# Nanobody variants against a PemK-like, MazF-like toxin

Target sequence: MPPKTNTDPVEGDVYRTSPDTSASGDVHGENKRICGVVELTRRSVLTLTRTTRPEKHARKLESAKNKQMGLTKAAWWTDVNQRPLSRSWLADPDRVEYLGRLPEPESTQLAEFWQMSKMLGRTNL

Starting nanobody (VHH): QLQLVESGGGLVQAGGSMRLSCAASRNISKSIIGWHRQAPGKQRELVAKIFHEFAIYADSVKGRFTISRDNTKNTVYLQMNSLKVEDTAVYYCAADGLFGGGDYWGQGTQVTVSS

The two are predicted to dock like this:
Amino acid sequence: MPPKTNTDPVEGDVYRTSPDTSASGDVHGENKRICGVVELTRRSVLTLTRTTRPEKHARKLESAKNKQMGLTKAAWWTDVNQRPLSRSWLADPDRVEYLGRLPEPESTQLAEFWQMSKMLGRTNL
Amino acid sequence: QLQLVESGGGLVQAGGSMRLSCAASRNISKSIIGWHRQAPGKQRELVAKIFHEFAIYADSVKGRFTISRDNTKNTVYLQMNSLKVEDTAVYYCAADGLFGGGDYWGQGTQVTVSS
């Protein structure tokens, strides 16, 4: 069964994507990342990463399990691992799987969480 | 799509007060709204920004300027008190992109503070 794709996302859309590993000989970060869309640009989207092991300095937003999206563990959205994804990257089923859109209120909460991080000067674009 | 219209600028004596308004064509309650200013020959600088009830100010205006919003009018205000000649600039309202495509800016309103 081919993976789902979505190349026209909105805020709250969630993807699983391959990690951006350099071609080092010690490739141990092949686990995919869960990325939630928080901003749109003309050619890309900005995403935040969902993790069970958030960095100490990160702002965190609780992220519940979601069986329909394959999110089997409780975790956190964090504001320290922003990941821009181009629309062409989103179209590549070898690298990206679309998991669906976060239900409300979590979709809105994630977008507002990111806006507050920007207010606090916590961007590193 | 989103339009921002500044108003309220003009000429004021030093020590005086003035209130700027930024009317938005769409709901901006989920956006970061900021006031910026640009004096002749200088780079544009942030003056104040607001998200919900949280506000941040440039050091040069703290204690003199207050940013606020009126949710019923979809409008953001900048109350400027104890104005100085150095506050003379074109003041711009800006919204961080809620709908993608970057920031949205108004056309600006001139504030001139005479001594």

The target was a PemK-like, MazF-like toxin from an Actinomycetes type II toxin-antitoxin system. Its site combined a helical face (T108, A111, E112, Q115, M116, K118, M119), strand residues (E39, L40, S44, L46, P84) and loop residues (E11, T41, R42, L125). Numbering is sequential along each chain and follows no antibody scheme.

In the starting nanobody's CDR1, K30 made a backbone hydrogen bond to target Q115, and I32 lay against target Q115, K118 and M119. In CDR2, K49, F51, F54 and I56 gathered around target M119, with both phenylalanines also reaching M116. In CDR3, D96 formed a salt bridge with target K118 but sat near the like-charged target E39.

All structures and binding outcomes here are unmeasured computer predictions, with outcomes reflecting how a model rated each interface. Every edit was made to the nanobody, on the best design so far.

## Trial 1: K to I at position 49, D to E at position 96

Changing K to I at position 49 and D to E at position 96 sent computed binding sharply down. K49 had rested against target M119 and D96 had paired with target K118, but the variant could not be placed reliably. Isoleucine removed a charge, while glutamate kept an acid near target E39; this trial could not separate their effects.

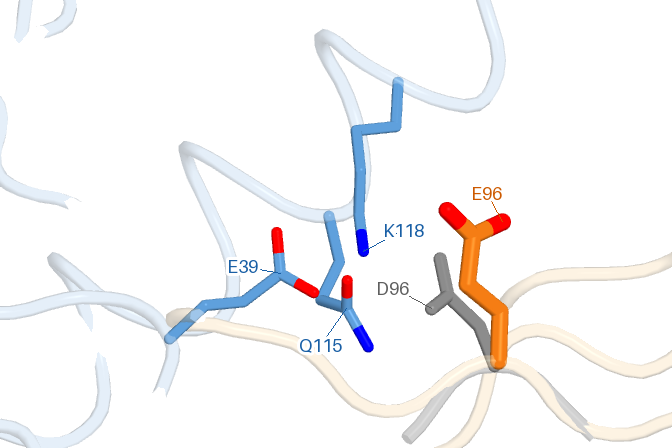
D to E at position 96, laid onto the earlier pose, with the old side chain gray, the new one orange and target E39, Q115 and K118 blue. In every panel, a dashed line is a polar contact in that particular model; the description keeps to bonds found in a majority of the models.

## Trial 2: I to T at position 32

The edit of I to T at position 32 was predicted to diminish binding greatly. Isoleucine had fitted against target Q115, K118 and M119, and no dependable arrangement emerged without it. Threonine is smaller and polar, so it probably covered the methionine and the lysine's hydrocarbon stem poorly.

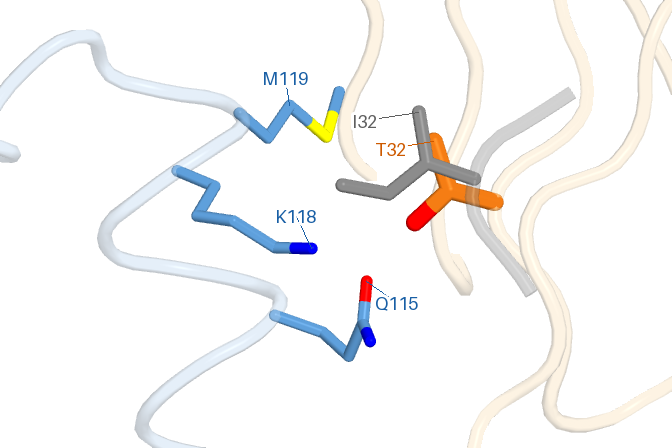
I to T at position 32, with target Q115, K118 and M119.

## Trial 3: K to M at position 49

With K to M at position 49, computed binding fell steeply. The lysine had contacted target M119, whereas the variant's placement was uncertain. Methionine preserves a long, flexible chain, which suggested that lysine's charged, hydrogen-bonding tip mattered even beside a hydrophobic partner.

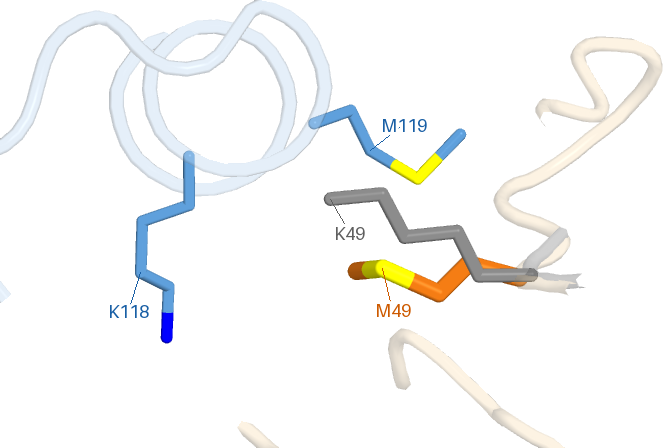
K to M at position 49, with target K118 and M119.

## Trial 4: K to Y at position 30, K to V at position 49

Together, K to Y at position 30 and K to V at position 49 were predicted to diminish binding severely. The lysines had met target Q115 and M119 respectively, and their replacements yielded no trustworthy contacts. Losing K49 may have been enough, so tyrosine's own effect remained unknown.

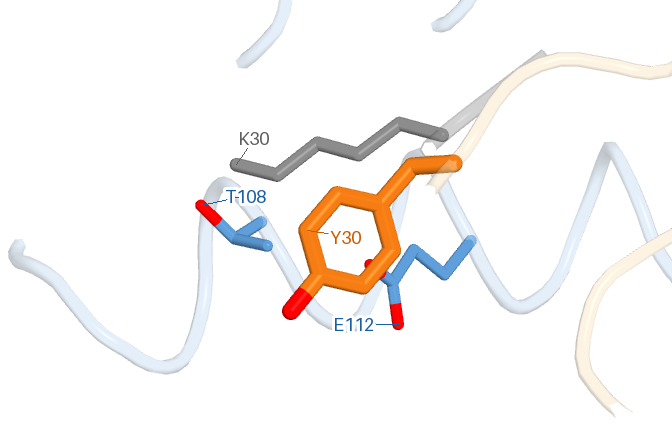
K to Y at position 30, laid onto the earlier pose, with target T108 and E112.

## Trial 5: K to I at position 49

Made alone, K to I at position 49 drove computed binding far down. Again, replacing the lysine beside target M119 left the nanobody without a reliable placement. This edit could therefore account for trial 1 by itself. Neither a branched nor a flexible hydrophobic chain had substituted for lysine, and the starting nanobody remained the best design so far.

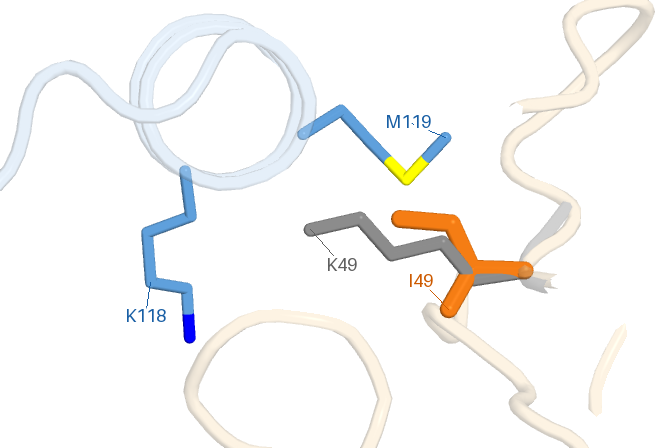
K to I at position 49, laid onto the earlier pose, with target K118 and M119.

## Trial 6: K to R at position 30, G to E at position 101

The combination of K to R at position 30 and G to E at position 101 was predicted to boost binding, and both edits were carried forward. R30 kept the backbone hydrogen bond to target Q115 and added a salt bridge with target E11, plausibly through arginine's longer reach. In CDR3, E101 settled against target T41, which glycine had only grazed.

Elsewhere, nanobody K49 gained a hydrogen bond to the target M119 backbone, suggesting a role for its amine. Nanobody L98 met target T41, and F99 made a backbone hydrogen bond to target E39. Nanobody D96 lost both its bridge to target K118 and its unfavorable closeness to E39. Neither edit could be credited alone.

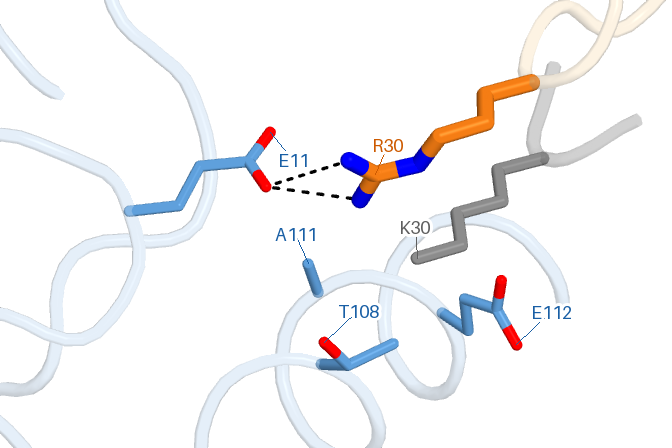
K to R at position 30, with target E11, T108, A111 and E112.

## Trial 7: R to S at position 30, I to R at position 50

Computed binding dropped heavily after R to S at position 30 and I to R at position 50. Serine lost arginine's bonds to target E11 and Q115 and merely brushed E112. Position 50, in CDR2, had only marginal contact with target M119 either way. The contacts pointed to position 30, although R50 might also have disturbed the nanobody's fold.

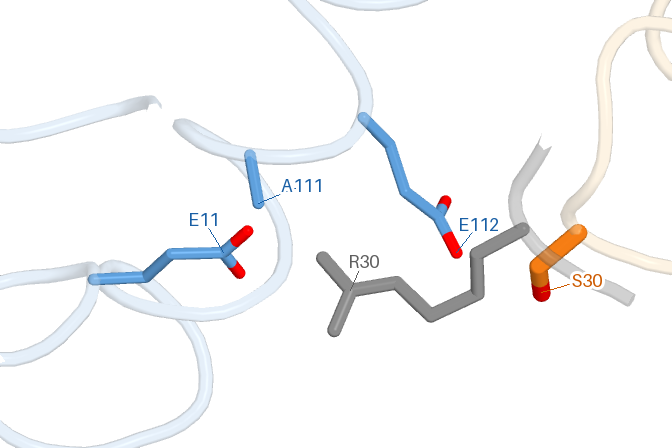
R to S at position 30, with target E11, A111 and E112.

## Trial 8: S to L at position 31, F to W at position 54

Pairing S to L at position 31 with F to W at position 54 was predicted to diminish binding substantially. In CDR1, position 31 lost its faint contact with target Q115, while W54 lay against target M116 as phenylalanine had. The hydrogen bonds from nanobody R30 to target Q115 and from K49 to target M119 disappeared. Added bulk at either position may have shifted the loops on the helix.

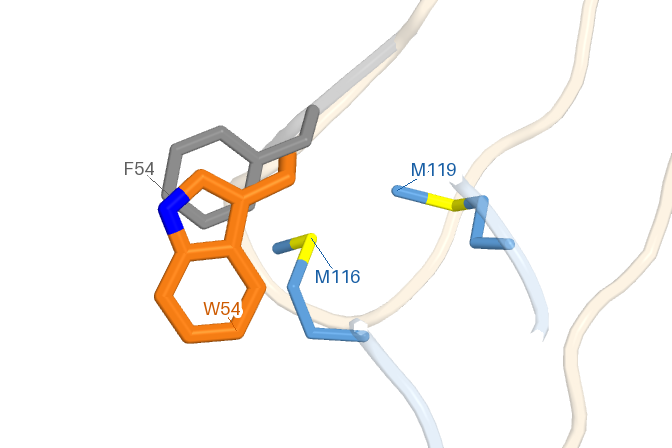
F to W at position 54, with target M116 and M119.

## Trial 9: R to N at position 30

The single edit of R to N at position 30 brought computed binding down sharply. Asparagine retained the backbone hydrogen bond to target Q115 but lost the salt bridge with E11, implying that a long, positive side chain mattered.

CDR3 also rearranged. Its D96 regained the bridge to target K118, and G100 formed a backbone hydrogen bond with target L40. However, L98 left target T41, and F99 lost its hold on target E39 and L46.

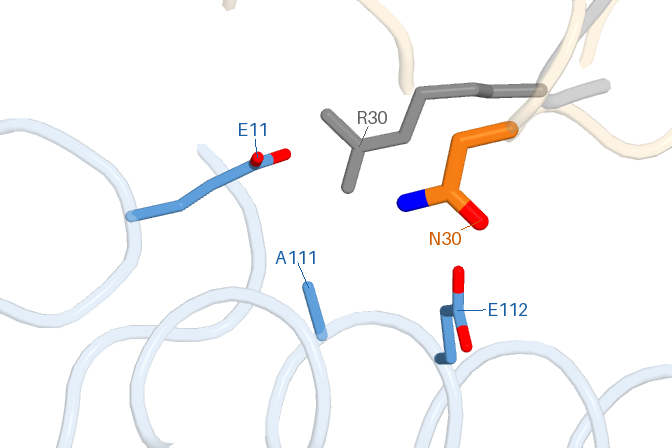
R to N at position 30, with target E11, A111 and E112.

## Trial 10: A to L at position 55, F to W at position 99

With A to L at position 55 and F to W at position 99, computed binding went down. Position 55, in CDR2, still only skimmed target M119. W99 kept phenylalanine's contacts with target E39, L46, P84 and L125 and added S44, while nanobody F51 lost contact with target E112. These modest changes did not clearly explain the decline or identify the edit responsible.

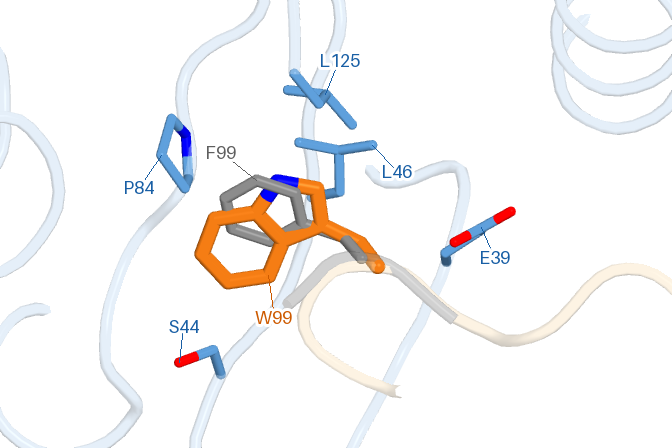
F to W at position 99, with target E39, S44, L46, P84 and L125.

## Trial 11: R to S at position 30, A to L at position 55

A large fall in computed binding followed R to S at position 30 and A to L at position 55. The variant had no reliable orientation on the target. R30 had bonded to target E11 and Q115, whereas A55 had hardly reached target M119, so losing arginine was the likelier cause, consistent with trial 9.

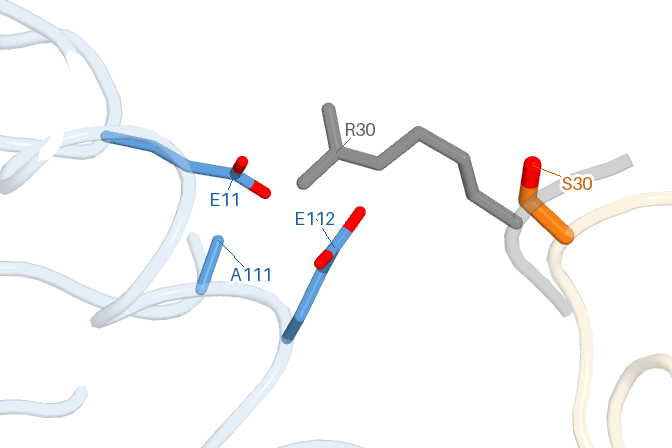
R to S at position 30, shown beside target E11, A111 and E112.

## Trial 12: D to K at position 96

Reversing a charge with D to K at position 96 was predicted to diminish binding greatly. Aspartate had only lightly touched target K118 in the best design so far, yet the lysine variant could not be positioned with confidence. Repulsion from target K118 was a plausible reason.

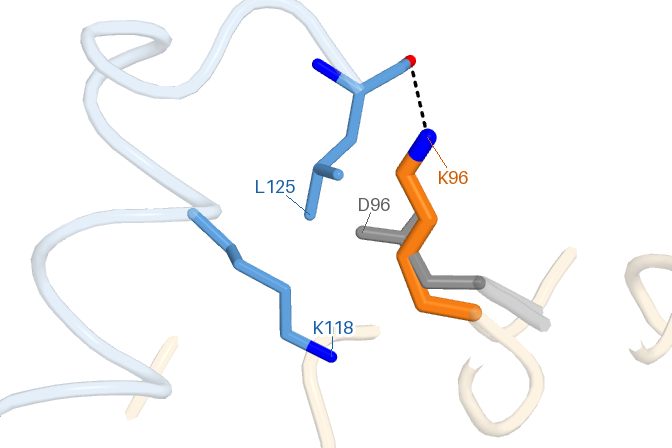
D to K at position 96, with target K118 and L125.

## Trial 13: L to T at position 98

Computed binding went up with L to T at position 98, and the edit was kept. Leucine had pressed against target E39 and T41, whereas threonine only skirted E39, L40 and T41. Next door, nanobody F99 gained packing against target E39. A smaller residue may have let CDR3 sit better along this largely polar edge, despite making less contact itself.

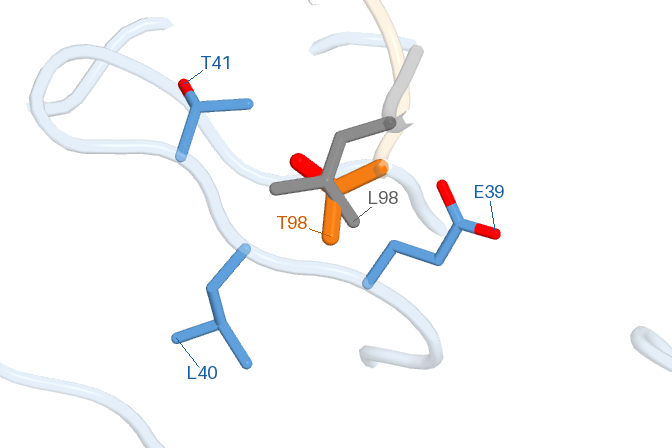
L to T at position 98, with target E39, L40 and T41.

## Trial 14: I to L at position 56

Exchanging I to L at position 56 left computed binding essentially unchanged. Both isomers leaned on target M119, suggesting that this hydrophobic contact tolerated different branching. Isoleucine was retained.

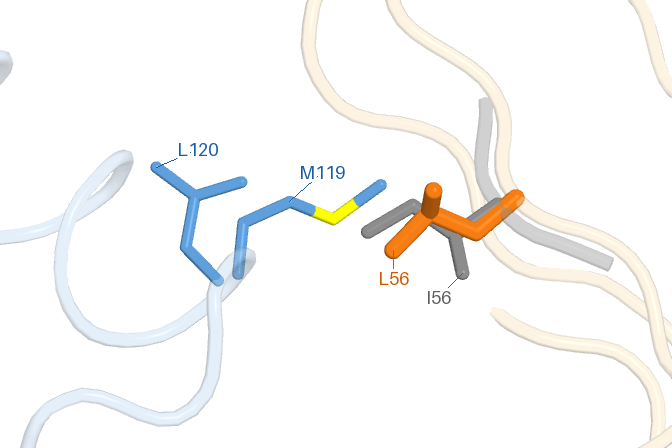
I to L at position 56, with target M119 and L120.

## Trial 15: D to L at position 96, T to P at position 98

Making D to L at position 96 with T to P at position 98 was predicted to boost binding, and both edits were carried forward. In the T98 design, D96 had again been bridging to target K118 while lying close to the acidic E39. Leucine replaced the bridge with nonpolar contact against K118 and removed that like-charge pairing.

Proline stayed as lightly engaged with target E39, L40 and T41 as threonine, but may have stiffened CDR3. Nanobody E101 gained a hydrogen bond to the target R42 backbone, while F99 lost its packing against target E39. The edits' separate contributions were unresolved.

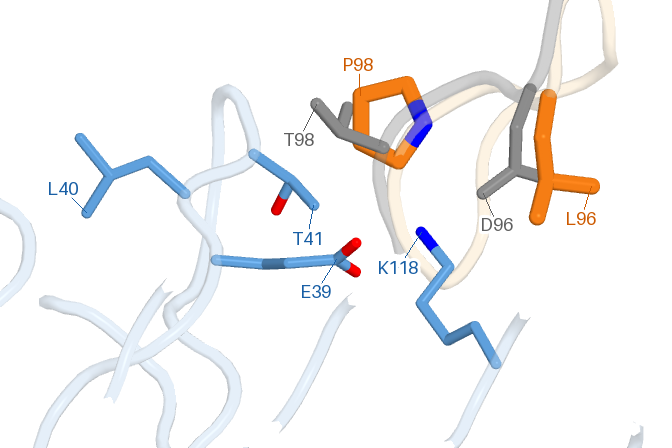
T to P at position 98 and D to L at position 96, with target E39, L40, T41 and K118.

## Trial 16: R to K at position 30, L to D at position 96

Restoring two starting residues, R to K at position 30 and L to D at position 96, sent computed binding far down. R30, by then salt-bridged to target E112, had also made its backbone bond to Q115; lysine only grazed Q115. D96 recovered its bridge to target K118, and nanobody I32, P98 and F99 gained contacts with target Q115, T41 and V45 respectively. These gains evidently did not compensate, though either edit could have driven the loss.

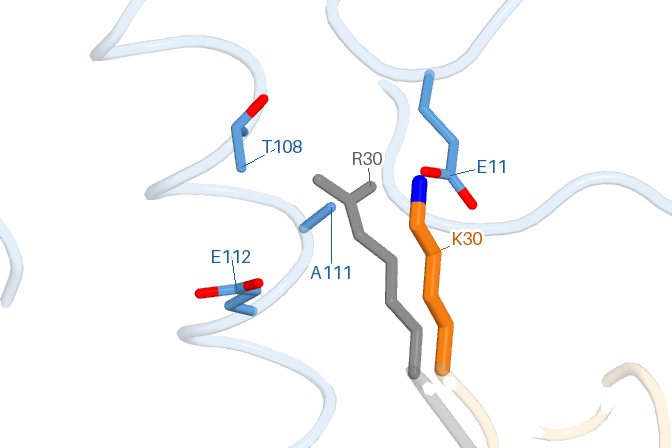
R to K at position 30, with target E11, T108, A111 and E112.

## The overall best design

The design from trial 15 ranked highest, with computed binding far above the start and a moderately confident predicted interface. It carried K to R at position 30, D to L at position 96, L to P at position 98 and G to E at position 101.

Final nanobody: QLQLVESGGGLVQAGGSMRLSCAASRNISRSIIGWHRQAPGKQRELVAKIFHEFAIYADSVKGRFTISRDNTKNTVYLQMNSLKVEDTAVYYCAALGPFGEGDYWGQGTQVTVSS

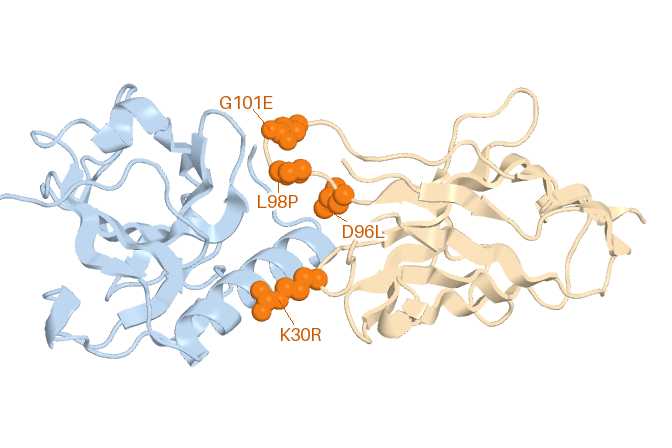
The final complex, with the target pale blue, the nanobody pale orange and side chains that differ from the start as orange spheres.

## What this target wants from a binder

Along the target helix, the predictions favored hydrophobic cover for M116, K118 and M119, supplied by nanobody I32, F51, F54, L96 and either isoleucine or leucine at position 56. They also favored specific polar partners: K49 donating a hydrogen bond to the target M119 backbone, and R30 reaching target E11 or E112. Nanobody H52 also hydrogen-bonded to target E112 but, like F51, was never varied.

On the strands and loops, the favored CDR3 placed aromatic F99 against target L46, P84 and L125, a compact residue at position 98, and E101 beside target T41 and R42. Support for L96, P98 and E101 came only from paired edits.

The predictions argued against hydrophobic replacements for nanobody K49, short neutral residues at position 30, threonine at 32 and a positive charge at 96. They also disfavored larger residues at positions 31, 50, 54, 55 and 99, though less certainly, because each was tested only alongside another edit.